Student: The target is an archaeal thioredoxin-like fold domain-containing protein.

Target sequence: MPPTEIKLVKELGYERIECTCGMAVLSKDPTPEITATVKKIAVEEGAKFSIIDTSVHPEVIKKYNIRELPAVIIGKNTYSIDENILRSAIRKEKA

Starting antibody Fv: VH: EVQLVESGGGLVQPGGSLRLSCAASGFYIKFQNMHWVRQAPGQGLEWVAYISAARYSTSYADSVKGRFTISADTSKNTAYLQMNSLRAEDTAVYYCARTVIITTPDKPRYLLHYWGQGTLVTVSS VL: DIQMTQSPSSLSASVGDRVTITCRASQSIGNDLAWYQQKPGKAPKLLIYSASTLQSGVPSRFSGSRSGTDFTLTISSLQPEDFATYYCQQYDSSGYTLTFGQGTKVEIK

Predicted starting complex, target first:
């Protein structure tokens, strides 16, 4: 079985950085406390964690019918950030 | 900690207006759906309205359409219920609530998990 | 709109009793049903969602089940803190209103 994947969908900010090679753009997480919370849950439940930035991938909103951000994709569904609901959803997906 | 605090209730005459406030803490209303649910004295719960501040989407119960307006000020992290043309049957404790959302590919599902303490609105001559 | 018919409207029971409350939807809503507990002067508290999934922190004496459009909340051994009013709520949100049942008041016998 492939490992269960948890995808945190949110809108990230960007920071322009000048370097000797020219101009670079880095993603900046405006809500790192939410990211840390979801990542902790994923690690504790044995799931892979990733972030989908809606500024880069706006198509994900329509694909998953996302009505609120931030949201968490687990399997085919999305969820609000609530520890008990996320843990229950991960466990159901692994079963 | 998620907290919701309602205010703005009081006594108002029929035909009058009142604005309720719901101050949120522990989360950003910009990213959530907010609801109003009311409970008339000695009666059950009645859903009133919701707003998604992120999508500027609103919905209302038939009993309040055209008279009530739900809104949000994301800079103050506060939702509002503007109640116009008030009637005696609008007398109730008004709760604000935040959902936890479970969305399948076909539709969203809204769970009213977080509730405020309520604010009493009395419409009486 | 989807109507939720809850029964009984009230019941009297003793500590330790098994209590059953039913809620009937006017049309199929799948498992899109929640149960709430409300004590006097307090806001409602979510007990069960998706018909049978217990919310965290809710005692295991609470359980929910579905048979078609009939939904049941069961308290296996009633405790003093369980005397309250219970509401079902459908949340099949195809762009329409959310509706609650009329409530069931559980009183001490």

Tutor: All structures and effects here are computed, not measured, and come from comparing predicted interfaces.

Student: Numbering the heavy chain (HC) and light chain (LC) each sequentially, what does HC T104N in CDR-H3 do?

Tutor: It ranks worse than the starting design, which remains our reference. Neither has a reliable pose, so contacts cannot explain the difference.

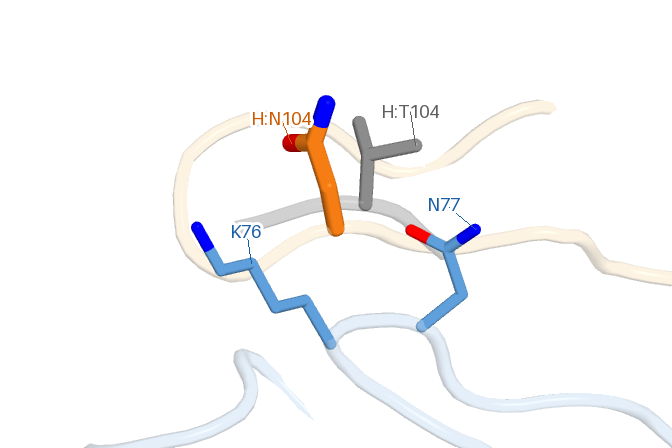
HC T104N near target K76 and N77, with the old side chain gray, the new one orange and target residues blue. Dashes in these pictures mark polar contacts in a single prediction; the text counts only contacts that most of the models share.

Student: And HC R98Y, at the base of that loop?

Tutor: This mutant is a poorer predicted binder and is dropped. A positive charge gives way to an aromatic ring, but the docking is too uncertain to say why that matters.

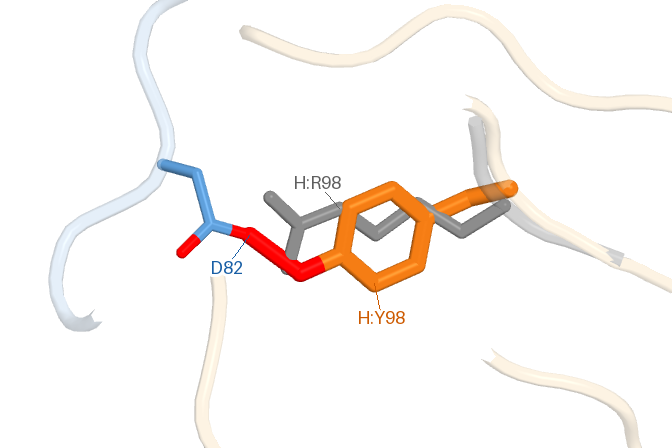
HC R98Y near target D82, with the old binder laid onto the new pose.

Student: What about LC S56N in CDR-L2?

Tutor: Predicted binding is essentially unchanged, and the pose stays unresolved. The reference keeps serine.

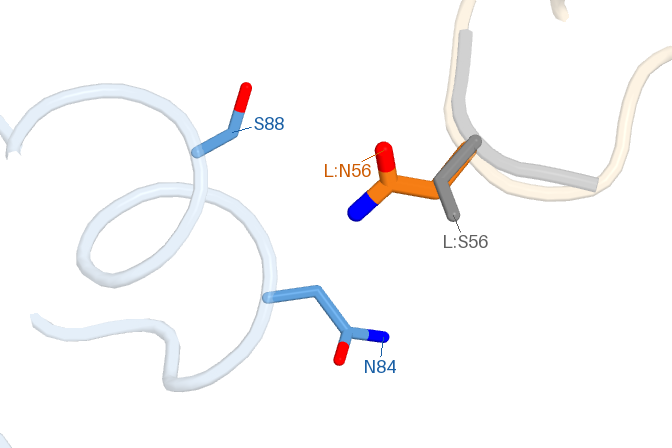
LC S56N near target N84 and S88, with the old binder superposed on the new pose.

Student: Suppose HC T104N is combined with HC P108V, also in CDR-H3.

Tutor: The pair is computed to be favorable and becomes the reference. A credible pose emerges, with the HC N104 backbone hydrogen bonding to target N65 and HC V108 packing against target R67. Removing proline may free the loop to fit this surface. T104N alone ranks worse, but P108V is not tried alone, so the gain belongs to the combination.

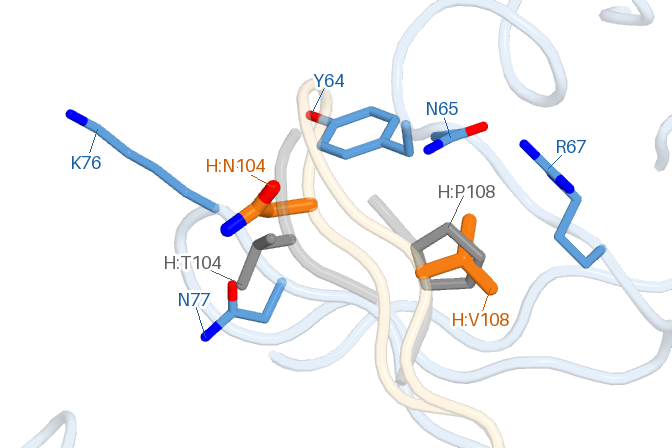
HC T104N and P108V with target Y64, N65, R67, K76 and N77.

Student: How does HC H113F, late in CDR-H3, compare?

Tutor: It ranks about the same and is not kept. Histidine grazes target D82 and I85, while phenylalanine finds no lasting contact. HC T103 also loses its packing on target N65, and HC Y114 its hydrogen bond to target D82, at little apparent cost.

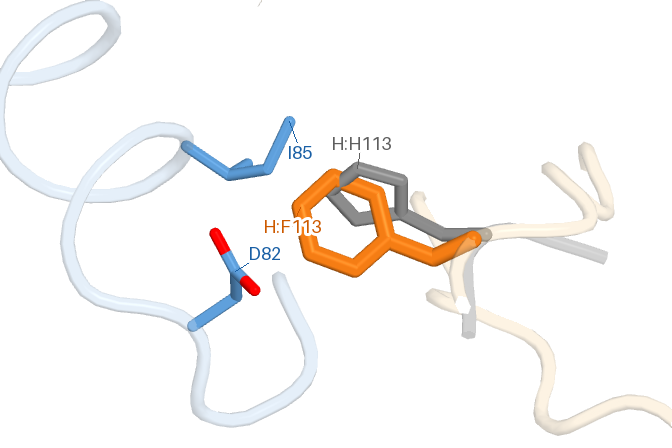
HC H113F beside target D82 and I85.

Student: What happens with HC V108Y?

Tutor: Predicted binding is sharply reduced, so valine stays. Valine rests against target R67, whereas tyrosine leaves the complex without a dependable pose. A compact side chain may suit this spot better than a large ring.

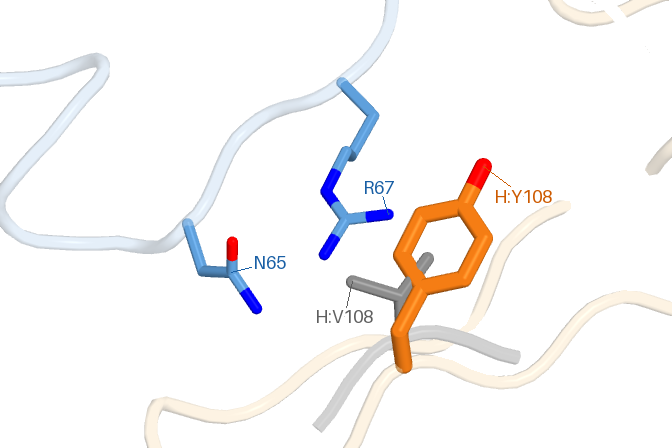
HC V108Y beside target N65 and R67.

Student: And HC Y28H in CDR-H1?

Tutor: It is predicted to be tolerated, with no gain to carry forward. Tyrosine only brushes target E33 and histidine makes no steady contact, suggesting a peripheral position.

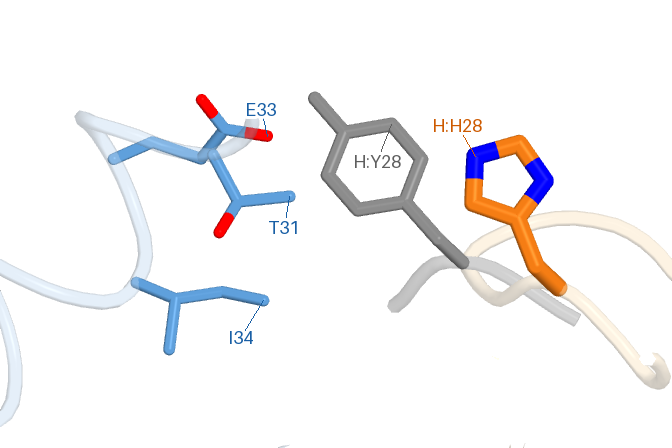
HC Y28H with target T31, E33 and I34.

Student: What does LC Q55L in CDR-L2 do?

Tutor: This mutant is a better predicted binder and takes over as the reference. Glutamine scarcely reaches target I85, but leucine packs against both N84 and I85 on that helix, plausibly covering nonpolar surface better than an amide can. HC H113 also gains packing on target D82 and N84, and HC I102 on target N77, so the benefit may extend beyond the leucine.

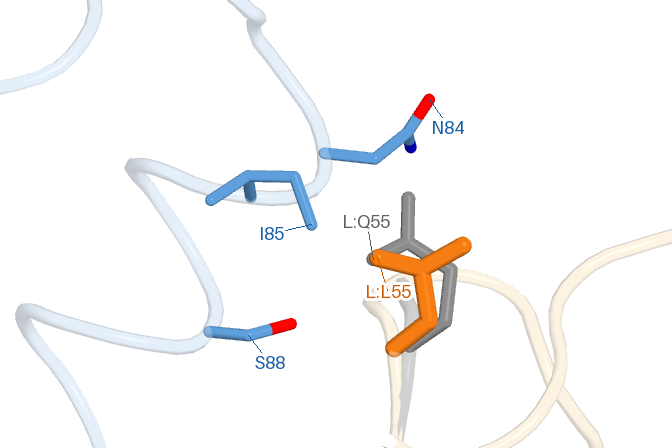
LC Q55L with target N84, I85 and S88, the old binder laid onto the new pose.

Student: How about LC Y49K, in the nearby framework?

Tutor: It is computed to be unfavorable, and tyrosine is retained. The tyrosine packs on target I85 and S88 and hydrogen bonds to the target backbone at I85 and A89. Lysine keeps only the I85 packing, and the backbones of LC L54 and S56 lose their bonds to target S88. The ring probably helps seat the LC on the helix, and new HC contacts with target P70 and R67 do not compensate.

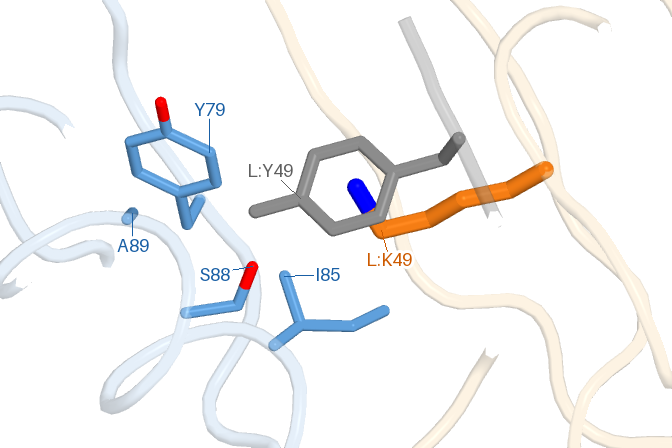
LC Y49K with target Y79, I85, S88 and A89.

Student: What if HC N104Q lengthens that side chain by a carbon?

Tutor: It ranks worse, so asparagine remains. Glutamine preserves the backbone bond to target N65 and adds hydrogen bonding and packing with target N77, while HC I102 loses its own packing there. The exchange may be a poor one: extra contacts at one residue need not improve the whole interface.

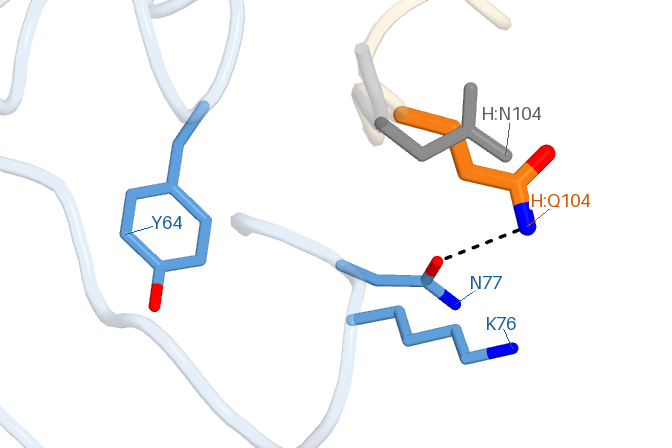
HC N104Q with target Y64, K76 and N77.

Student: And HC N104R together with LC L55I?

Tutor: Together they are predicted to be severely damaging, and neither is adopted. Arginine retains the backbone bond to target N65. Isoleucine only skims target N84, I85 and S88, losing leucine's packing, and HC H113 stops packing on target N84. New hydrogen bonds form from HC N33 to target E68 and from HC R55 to the target R67 backbone. Looser helix packing could contribute to the drop, but the two substitutions cannot be separated.

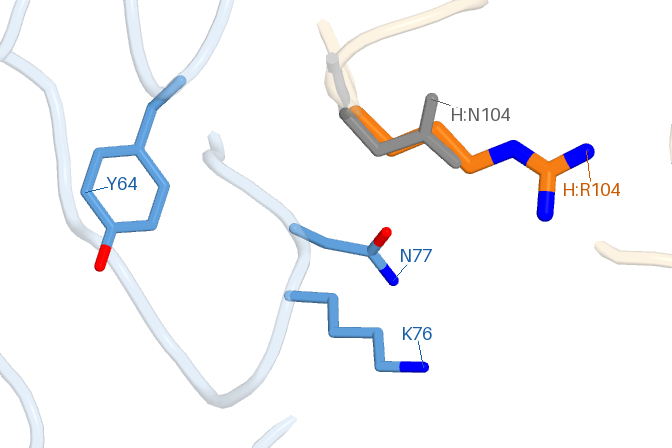
HC N104R with target Y64, K76 and N77.

Student: What comes of HC R109P in CDR-H3?

Tutor: It is a much poorer predicted binder and is discarded. Arginine makes only glancing contact with target N77, yet with proline no reliable pose remains. Proline restricts the backbone and lacks an amide hydrogen, so it may disturb the loop's shape.

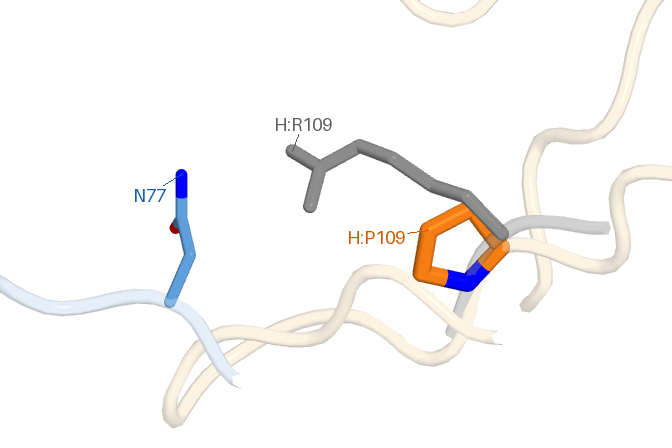
HC R109P near target N77.

Student: And HC T103I, in the same loop?

Tutor: This ranks far worse, and threonine stays. Threonine hydrogen bonds to the target backbone at Y64 and N65, packs on N65, and bonds to target T78, including backbone to backbone. With isoleucine the pose becomes uncertain. Both are beta-branched, so the likely problem is replacing a hydroxyl with nonpolar bulk in a polar site.

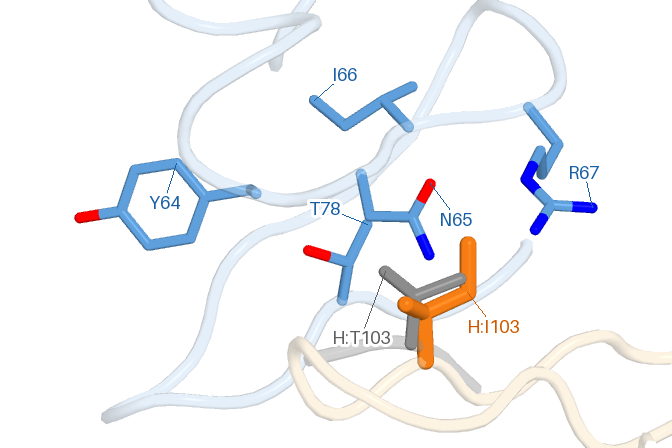
HC T103I with target Y64, N65, I66, R67 and T78.

Student: Does HC F31L in CDR-H1 change anything?

Tutor: Predicted binding is about level, and the reference keeps phenylalanine. Either side chain lightly touches target E68 and L69, so the ring seems to offer no special advantage in this design.

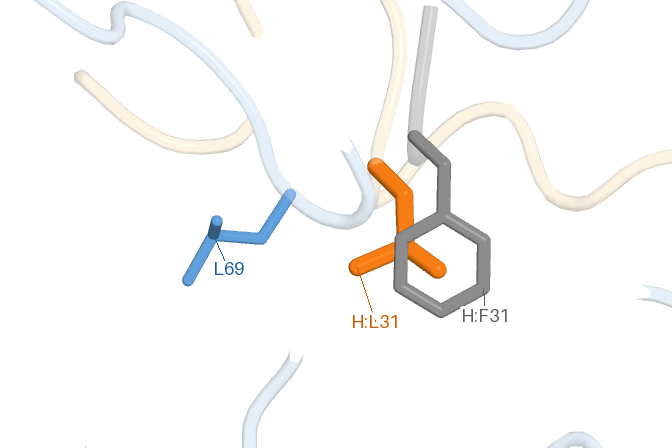
HC F31L near target L69.

Student: What about HC N33S, two residues along?

Tutor: Predicted binding is greatly improved, making this the reference. Asparagine hardly meets target E68, whereas serine hydrogen bonds to it, and HC F31 gains packing on target P70. The shorter side chain probably places a donor well for the glutamate while letting CDR-H1 settle against that target loop.

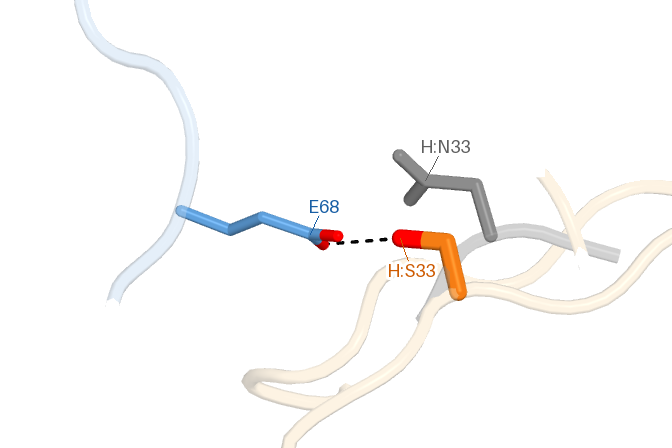
HC N33S beside target E68.

Student: How does HC T99A, early in CDR-H3, fare?

Tutor: It is computed to be strongly unfavorable and is left out. Both residues just graze target S80, so direct contact does not explain it. Elsewhere, HC F31 loses packing on target T31, HC Q32 its bond to the target I81 backbone, and HC S33 its bond to target E68. New packing of HC Y114 on target D82 and LC T53 on target K92 does not offset this. I infer that threonine supports CDR-H1 from within the antibody.

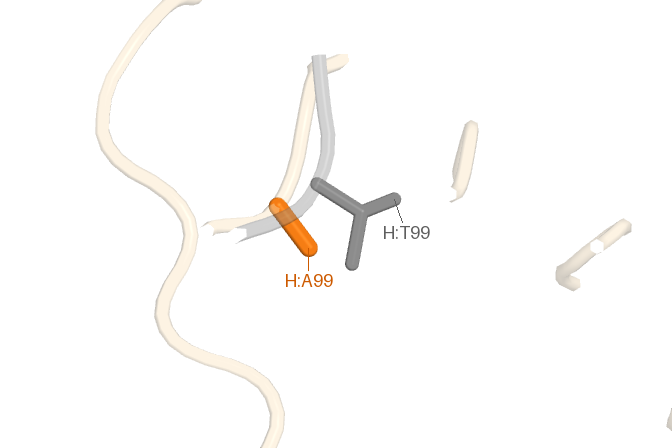
HC T99A, with no target residue close enough to be drawn.

Student: What if HC R98Y is paired with LC L55D?

Tutor: The pair ranks about the same, so the reference stands. Tyrosine keeps arginine's hydrogen bond to the target I81 backbone but replaces the salt bridge to target D82 with packing. Aspartate loses leucine's hold on target N84 and I85.

Contacts shift around the helix. HC H113 moves its packing from target N84 to I85, HC Y114 bonds to target N84, and LC Y49 trades packing on target S88 for a hydrogen bond as LC L54 loses its own. These shifts may compensate, but neither substitution is shown to be neutral alone.

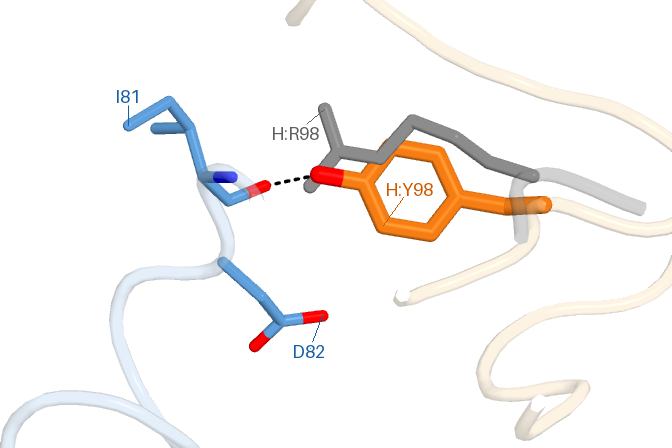
HC R98Y with target I81 and D82.

Student: And HC T103S?

Tutor: It is predicted to be tolerated, without displacing threonine. Serine keeps hydrogen bonds to the backbones of target N65 and T78, but loses the Y64 bond, the other T78 bond and the N65 packing. Set beside isoleucine, this suggests that a small hydroxyl-bearing side chain matters more than threonine's methyl.

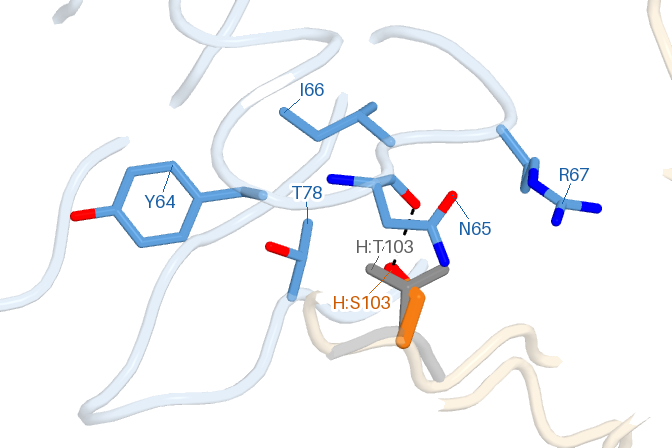
HC T103S with target Y64, N65, I66, R67 and T78.

Student: Which design is best overall?

Tutor: The one carrying HC N33S, T104N and P108V with LC Q55L. It ranks far better than the start and has a confident predicted interface.

Final sequence: VH: EVQLVESGGGLVQPGGSLRLSCAASGFYIKFQSMHWVRQAPGQGLEWVAYISAARYSTSYADSVKGRFTISADTSKNTAYLQMNSLRAEDTAVYYCARTVIITNPDKVRYLLHYWGQGTLVTVSS VL: DIQMTQSPSSLSASVGDRVTITCRASQSIGNDLAWYQQKPGKAPKLLIYSASTLLSGVPSRFSGSRSGTDFTLTISSLQPEDFATYYCQQYDSSGYTLTFGQGTKVEIK

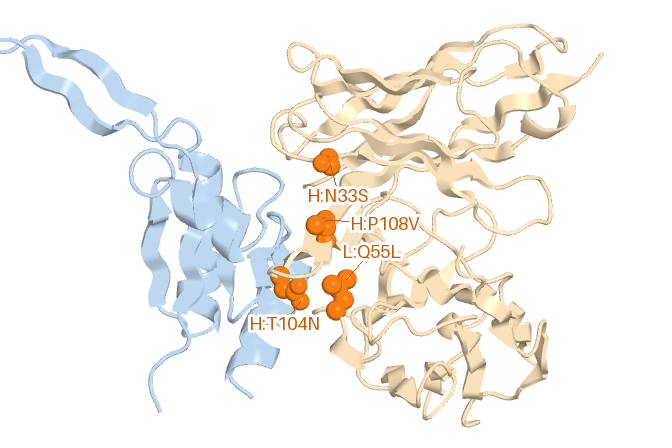
The whole final complex, with the target pale blue, the binder pale orange and side chains that differ from the start as orange spheres.

Student: What does this target want from a binder?

Tutor: The predictions favor a CDR-H3 that follows the target's T78 to S80 stretch, with backbone bonds from HC T103 and I101, and nonpolar packing from HC I102 on target Y79 and HC V100 on target D82 and I85. HC 103 prefers a small hydroxyl side chain. Asparagine at HC 104 and compact valine at HC 108 do well together by target N65 and R67.

In CDR-H1, they favor serine, a short donor, at HC 33 for target E68, with HC T99 apparently supporting that loop. On the target's N84 to K92 helix, they favor an aromatic LC Y49 and leucine at LC 55, alongside CDR-L2 hydrogen bonds. HC R98 pairs with target D82, although it and LC L55 can be replaced together without predicted loss.

They argue against nonpolar bulk at HC 103, longer side chains at HC 104, a large ring at HC 108, proline at HC 109, alanine at HC 99 and lysine at LC 49.